# Mutations in a nanobody directed against DhaM

The surface covered by the nanobody was formed by two helical stretches of the target and a short adjoining loop, where leucine, methionine and valine side chains lay among glutamines. The target was DhaM, the phosphoryl donor subunit of dihydroxyacetone kinase from Kallipyga, or possibly one domain of it.

Target sequence: MVEFLILSHSKNLAQGVKELAEQMAPDVPIQAIGGDSEGNLGSDGEKIIQAISQAGPEGLFVLFDMGSSMMNAQMALEMADPEVQDRVFLADLPLVEGAVQTAVMAQGGDDFQALKAYAQENKAGKLF

Starting nanobody: EVQLVESGGGLVQAGGSLRLSCVASGIDLNFHAAAWYRQPPGNERDWVATILGETTAYADSVKGRFTVSRDNAKNTLYLQMNSLEPEDTATYYCWDFFYDIWGQGTLVTVSS

Structure prediction before any mutation:
Amino acid sequence: MVEFLILSHSKNLAQGVKELAEQMAPDVPIQAIGGDSEGNLGSDGEKIIQAISQAGPEGLFVLFDMGSSMMNAQMALEMADPEVQDRVFLADLPLVEGAVQTAVMAQGGDDFQALKAYAQENKAGKLF
Amino acid sequence: EVQLVESGGGLVQAGGSLRLSCVASGIDLNFHAAAWYRQPPGNERDWVATILGETTAYADSVKGRFTVSRDNAKNTLYLQMNSLEPEDTATYYCWDFFYDIWGQGTLVTVSS
Repeated sequence: MVEFLILSHSKNLAQGVKELAEQMAPDVPIQAIGGDSEGNLGSDGEKIIQAISQAGPEGLFVLFDMGSSMMNAQMALEMADPEVQDRVFLADLPLVEGAVQTAVMAQGGDDFQALKAYAQENKAGKLF
Repeated sequence: EVQLVESGGGLVQAGGSLRLSCVASGIDLNFHAAAWYRQPPGNERDWVATILGETTAYADSVKGRFTVSRDNAKNTLYLQMNSLEPEDTATYYCWDFFYDIWGQGTLVTVSS
């Protein structure tokens, strides 16, 4: 099953989005990374890099609240082996609606390529 | 006031079928994002099925036997339950995501 990563500068926002998606798609594995290592507004770059490097063979679908929230994920991907790059997708979707929709799709049996296709057709425009 | 009302529960023999209905009152609710849950006697409430737009998902225990659907013209969410087993005995609840409201439940009893 596709794995999910929710990124935000806010710990509470990342966790809240995870909780909403789990209400509709309870078996989908979702990790929320928000705030710095102390839980304050910010980013935990080491935790994000580790999550990216540990992407499983089914793929890691990454959602974020703003472009800046995924900068550490972009850097980790650019430095990663090609196989990791192929298993991770940074989705340009509205965070809340996109997370819930794609998690329900994954719960229903859609694979990583189907989720990527959905994201490409429904871009929010948060990336250049 | 917005309320959800489930119906269609009852006593059925194993192998039988039932269709549950959930009707919204107080507002025209399309059930774009909704789910069915069930609570077996003496147990916690368990997720059964989700509908979100055209996408559906099911718990492993009901996959292939249960179908969630909606009829926007009737403001109604459905759960078609086929090949019922005694383990399906529970109170079934509908839930709407956008209003975060639950129905009162409808009891399904499956006898062997």

Residues were numbered sequentially along each chain, rather than by an antibody scheme. The target presented L20, Q23 and M24 on one helical stretch, P26 in the loop, and V100, Q101, V104, M105, Q107 and G108 on the other. All structures and binding outcomes were computed predictions, not experimental measurements. Each mutant was made from, and compared with, the best design so far, termed the incumbent. Mutations always refer to the nanobody.

## 1. A34V

In CDR1, A34 only grazed the target's M24. The valine mutant ranked worse than the starting design. It could not be placed on the target with confidence, possibly because a branched side chain disturbed the nanobody's own packing.

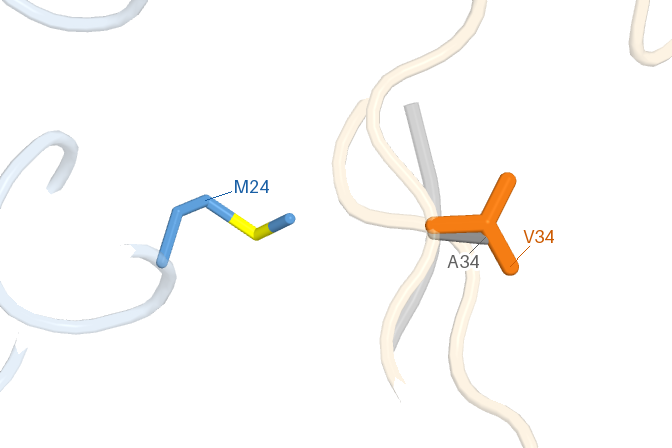
A34V near target M24, with the old side chain in gray, the new one in orange and target residues in blue. Each close-up shows one of several predicted models, with close polar atoms joined by dashes; only those that persist from model to model count as bonds in the text.

## 2. T55S

T55, in CDR2, formed a hydrogen bond with target Q101 and rested against V104 and M105. Serine was predicted to be tolerated, and the incumbent was retained. The hydrogen bond survived while the packing disappeared, suggesting that the hydroxyl mattered more than the methyl group.

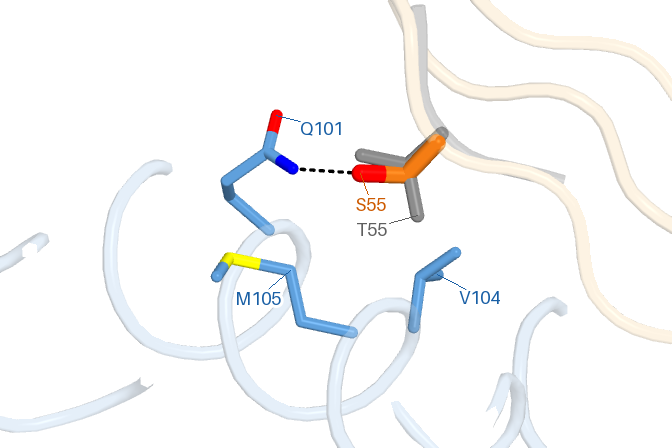
T55S with target Q101, V104 and M105.

## 3. I51F

I51 of CDR2 made only marginal contact with target M24. With phenylalanine here, the design underperformed in silico. No reliable binding mode emerged; the larger ring may have displaced neighbouring CDR2 residues that engaged the target.

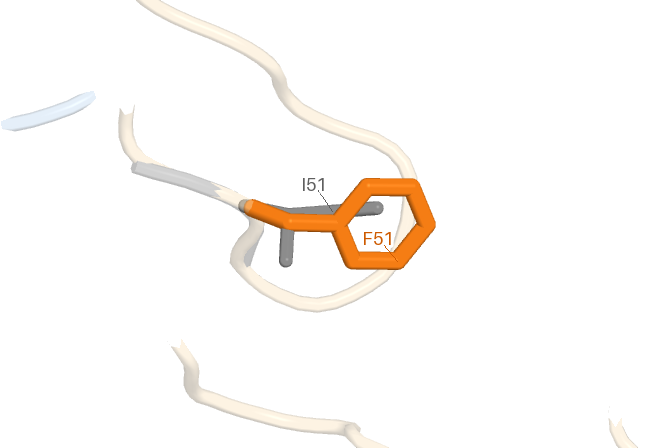
I51F, with no target residue near enough to be drawn.

## 4. L52V/A57L

Both mutations lay in CDR2, where L52 lay against target V100, Q101 and V104, and A57 against Q107. The pair was predicted to be severely damaging, and the model of the complex became uncertain. Valine may have been too short to reach the helix, or leucine too large beside Q107, but the effects could not be separated.

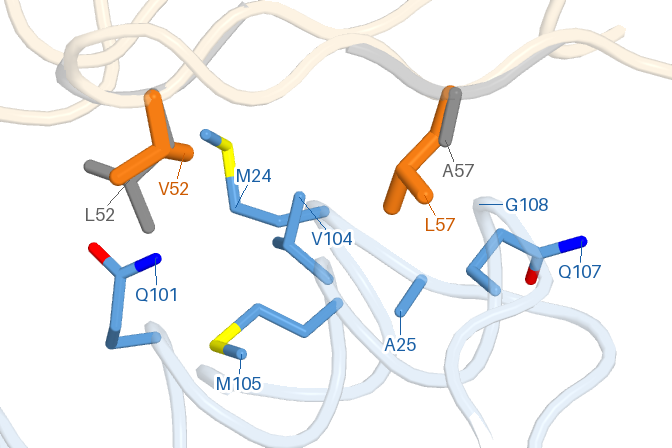
L52V/A57L laid onto the incumbent's pose, with target residues including M24, Q101, V104 and Q107.

## 5. Y58L

The CDR2 residue Y58 brushed target Q107. Its replacement by leucine ranked about level with the incumbent and was not kept. L58 made no persistent contact with the target, so the aromatic ring had apparently contributed little.

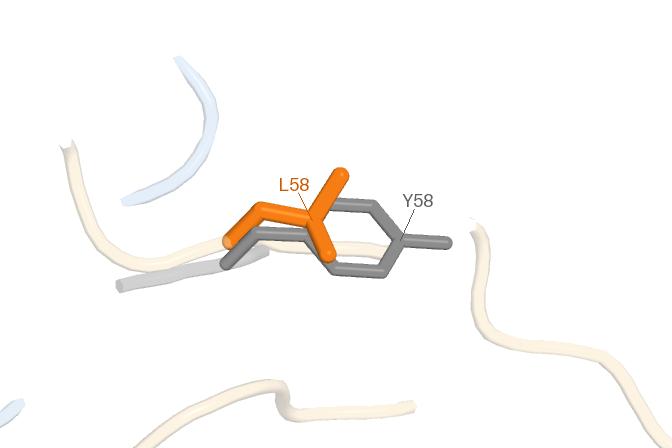
Y58L, with no target residue within drawing range.

## 6. T50S/F97L

In CDR2, T50 hydrogen-bonded to the backbone of target M24 and packed against M24 and V104; in CDR3, F97 lay on L20 and M24. The double mutant outperformed the starting design in silico and became the incumbent. S50 kept both interactions with M24 but lost V104, while L97 packed against L20. Smaller side chains may have let the nanobody settle more comfortably around M24, although neither mutation could be credited alone.

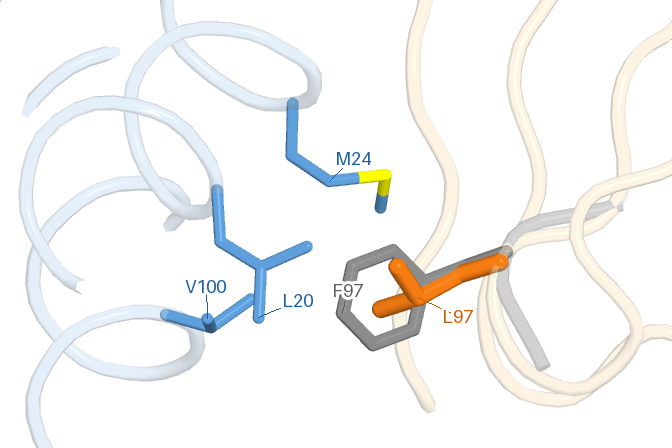
F97L with target L20, M24 and V100.

## 7. S50G

S50 lay against target M24 and hydrogen-bonded to its backbone. Glycine was expected to reduce affinity sharply, and it yielded no dependable model of the complex. The likeliest explanation was the loss of the hydroxyl shared by serine and threonine, perhaps compounded by a more flexible backbone.

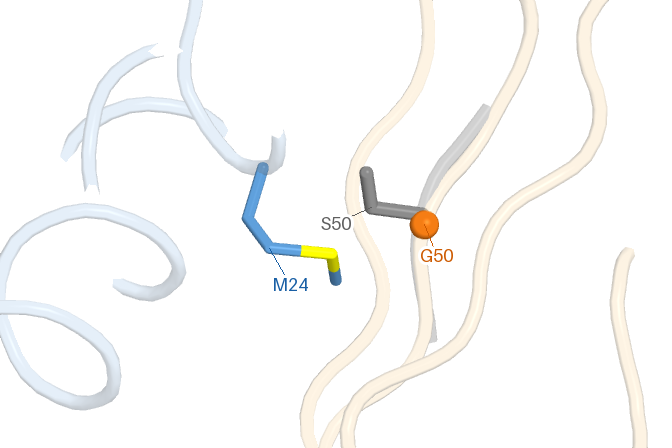
S50G beside target M24.

## 8. L52P

Proline replaced the leucine that rested on target V100, Q101 and V104. This mutant came out far behind in the prediction. Its position on the target was unresolved. Proline lacks an amide hydrogen and restricts the backbone, so it may have distorted CDR2 as well as failing to reach the helix.

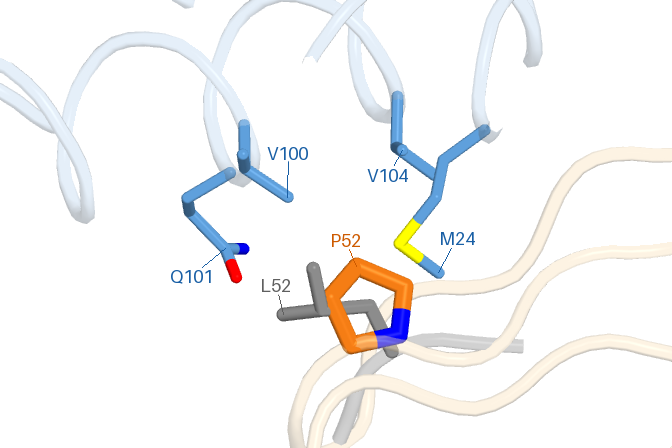
L52P with target M24, V100, Q101 and V104.

## 9. Y99L

Y99, in CDR3, had no lasting contact with the target. Leucine left the ranking essentially unchanged, and the incumbent stood. L99 likewise stayed clear of the interface, which probably explained the indifference. Elsewhere, nanobody A33 came to pack against target M24, without evident benefit.

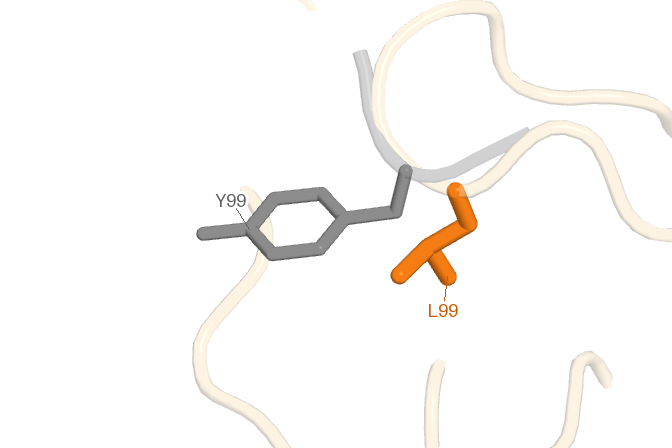
Y99L, with no target residue close enough to appear.

## 10. A33T/S50P

A33 of CDR1 lightly touched target M24, the residue that S50 both packed against and hydrogen-bonded to. Mutating the two together ranked far worse, and no arrangement of the complex was convincing. Proline removed the hydroxyl at position 50, as glycine had, which could have sufficed. Any additional crowding by threonine remained unknown.

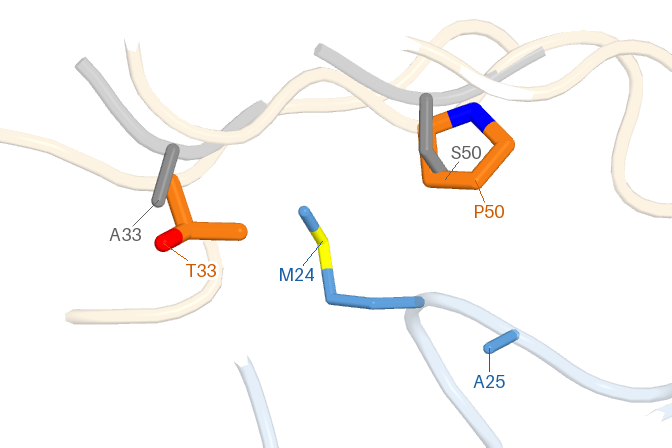
A33T/S50P superimposed on the incumbent's pose, with target M24 and A25.

## 11. T55I/L97T

T55 supplied a hydrogen bond to target Q101 and contacts with V104 and M105, while L97 covered L20. The combination was predicted to be highly damaging, and the nanobody could not be positioned reliably. Isoleucine had no hydroxyl to offer Q101, and threonine put a shorter, polar group opposite L20. Either mismatch could have been responsible.

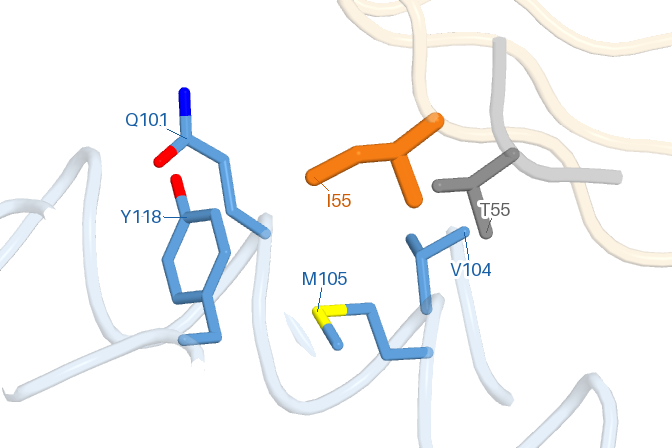
T55I with target Q101, V104, M105 and Y118.

## 12. I51F/T55S

Two earlier mutations were combined, at I51, which skimmed target M24, and T55, which bonded to Q101 and lay on V104 and M105. The mutant came out behind the incumbent in the prediction. F51 still scarcely met M24, and S55 kept only the hydrogen bond. Their separate behaviour in the starting design pointed to phenylalanine as the probable cause.

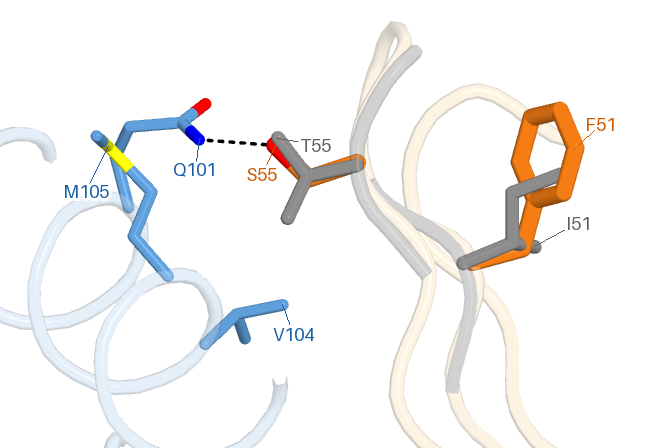
I51F/T55S with target Q101, V104 and M105.

## 13. T55S

T55S was next applied alone to the T50S/F97L incumbent, again altering the contact with target Q101, V104 and M105. It was predicted to be tolerated but was not carried forward. Serine once more preserved the bond to Q101 without the packing, strengthening the inference that I51F had burdened the preceding mutant.

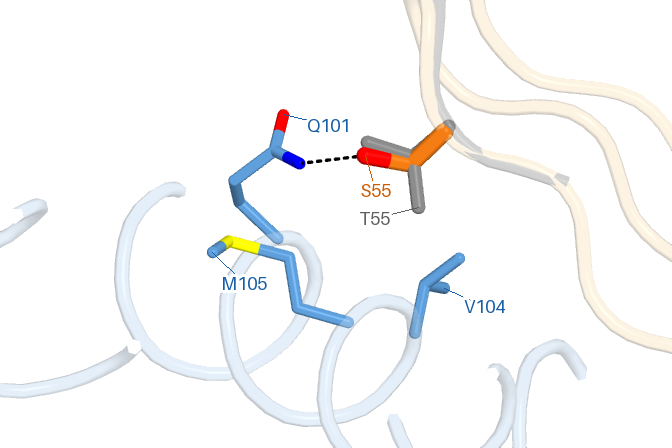
T55S in the T50S/F97L background, with target Q101, V104 and M105.

## 14. A33G

This mutation removed the methyl group of A33, at the fringe of target M24. Glycine was predicted to be advantageous, and the mutant became the incumbent. G33 remained in only slight contact with M24, so the contacts did not explain the gain. Extra room for the methionine or greater freedom in CDR1 were possibilities.

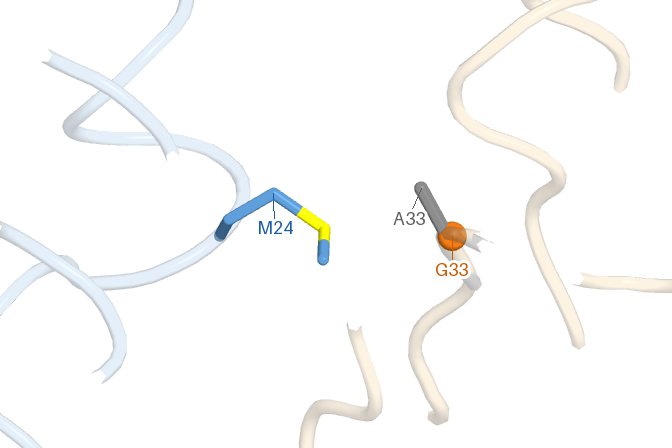
A33G beside target M24.

## 15. L52N/T56M

Within CDR2, L52 packed against target V100, Q101 and V104, whereas T56 just reached G108. The double mutation was expected to enhance affinity and was carried forward. N52 gave up V100, retained V104, packed against M24 and formed a hydrogen bond with Q101; M56 only grazed V104 and G108. Asparagine resembles leucine in shape but carries an amide that can pair with glutamine. That made it the more plausible source of the gain, though it was not tested alone.

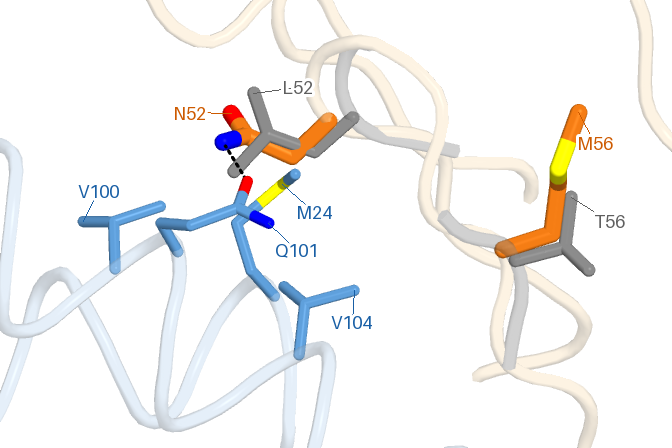
L52N/T56M with target M24, V100, Q101 and V104.

## 16. I51V/M56F

Both residues were peripheral, I51 brushing target M24 and M56 brushing V104 and G108. The mutant underperformed by a wide margin in silico. V51 and F56 kept faint contacts with M24 and G108 respectively, but neighbouring N52 no longer packed against M24. One or both mutations may therefore have acted indirectly, by shifting CDR2.

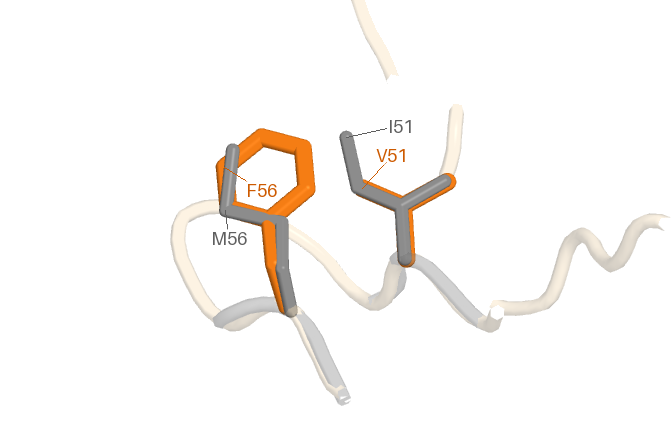
I51V/M56F, with no target residue near enough to be shown.

## 17. W95T/L97F

In CDR3, W95 lay across target Q23 and M24, and L97 by now contacted both L20 and M24. Replacing them ranked far worse. T95 hardly reached Q23, and F97 packed against V100 instead of L20 and M24. Because phenylalanine had contacted those two residues in the starting design, loss of the broad tryptophan ring may have let this region rearrange, although the mutations were not separated.

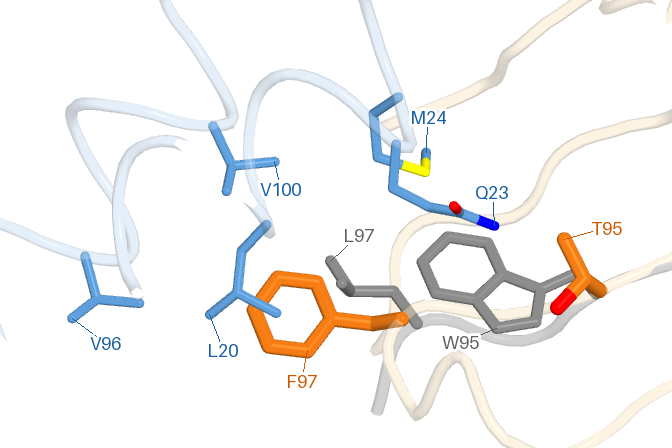
W95T/L97F with target L20, Q23, M24, V96 and V100.

## The resulting design

The best design overall was mutant 15, which carried A33G, T50S, L52N, T56M and F97L. It ranked far better than the starting nanobody, and its interface was predicted with confidence.

Its sequence was: EVQLVESGGGLVQAGGSLRLSCVASGIDLNFHGAAWYRQPPGNERDWVASINGETMAYADSVKGRFTVSRDNAKNTLYLQMNSLEPEDTATYYCWDLFYDIWGQGTLVTVSS

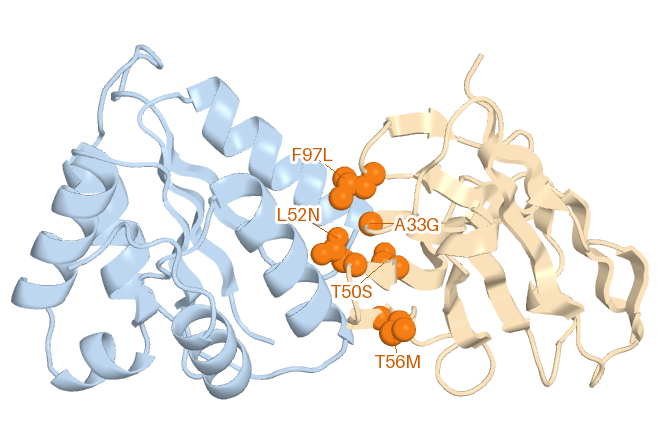
The whole complex, with the target in pale blue, the nanobody in pale orange and side chains differing from the start as orange spheres.

## What the target asked of a binder

The predictions favored an interface centred on target M24, surrounded by nanobody S50, N52, W95 and L97. Position 50 suited a small hydroxyl side chain able to bond to the M24 backbone. A broad aromatic residue at 95 and leucine at 97 covered Q23, M24 and L20. On the other helical stretch, target Q101 was best served by polar partners: asparagine at 52, introduced with methionine at 56, and threonine or serine at 55. Framework Y37 bonded to the backbone of target Q23, while W47 packed against P26 and Q107, though neither was varied. A57 also lay against Q107.

Glycine was favored at 33, and leucine made little difference at 58 or 99. The predictions argued against added bulk at 34 or 51, glycine at 50 and proline at 52, even though 34 and 51 hardly touched the target. Every pair that removed the hydroxyl at 50 or 55, or the tryptophan at 95, also fared badly in the models, as did L52V/A57L and I51V/M56F, although blame within those pairs remained uncertain.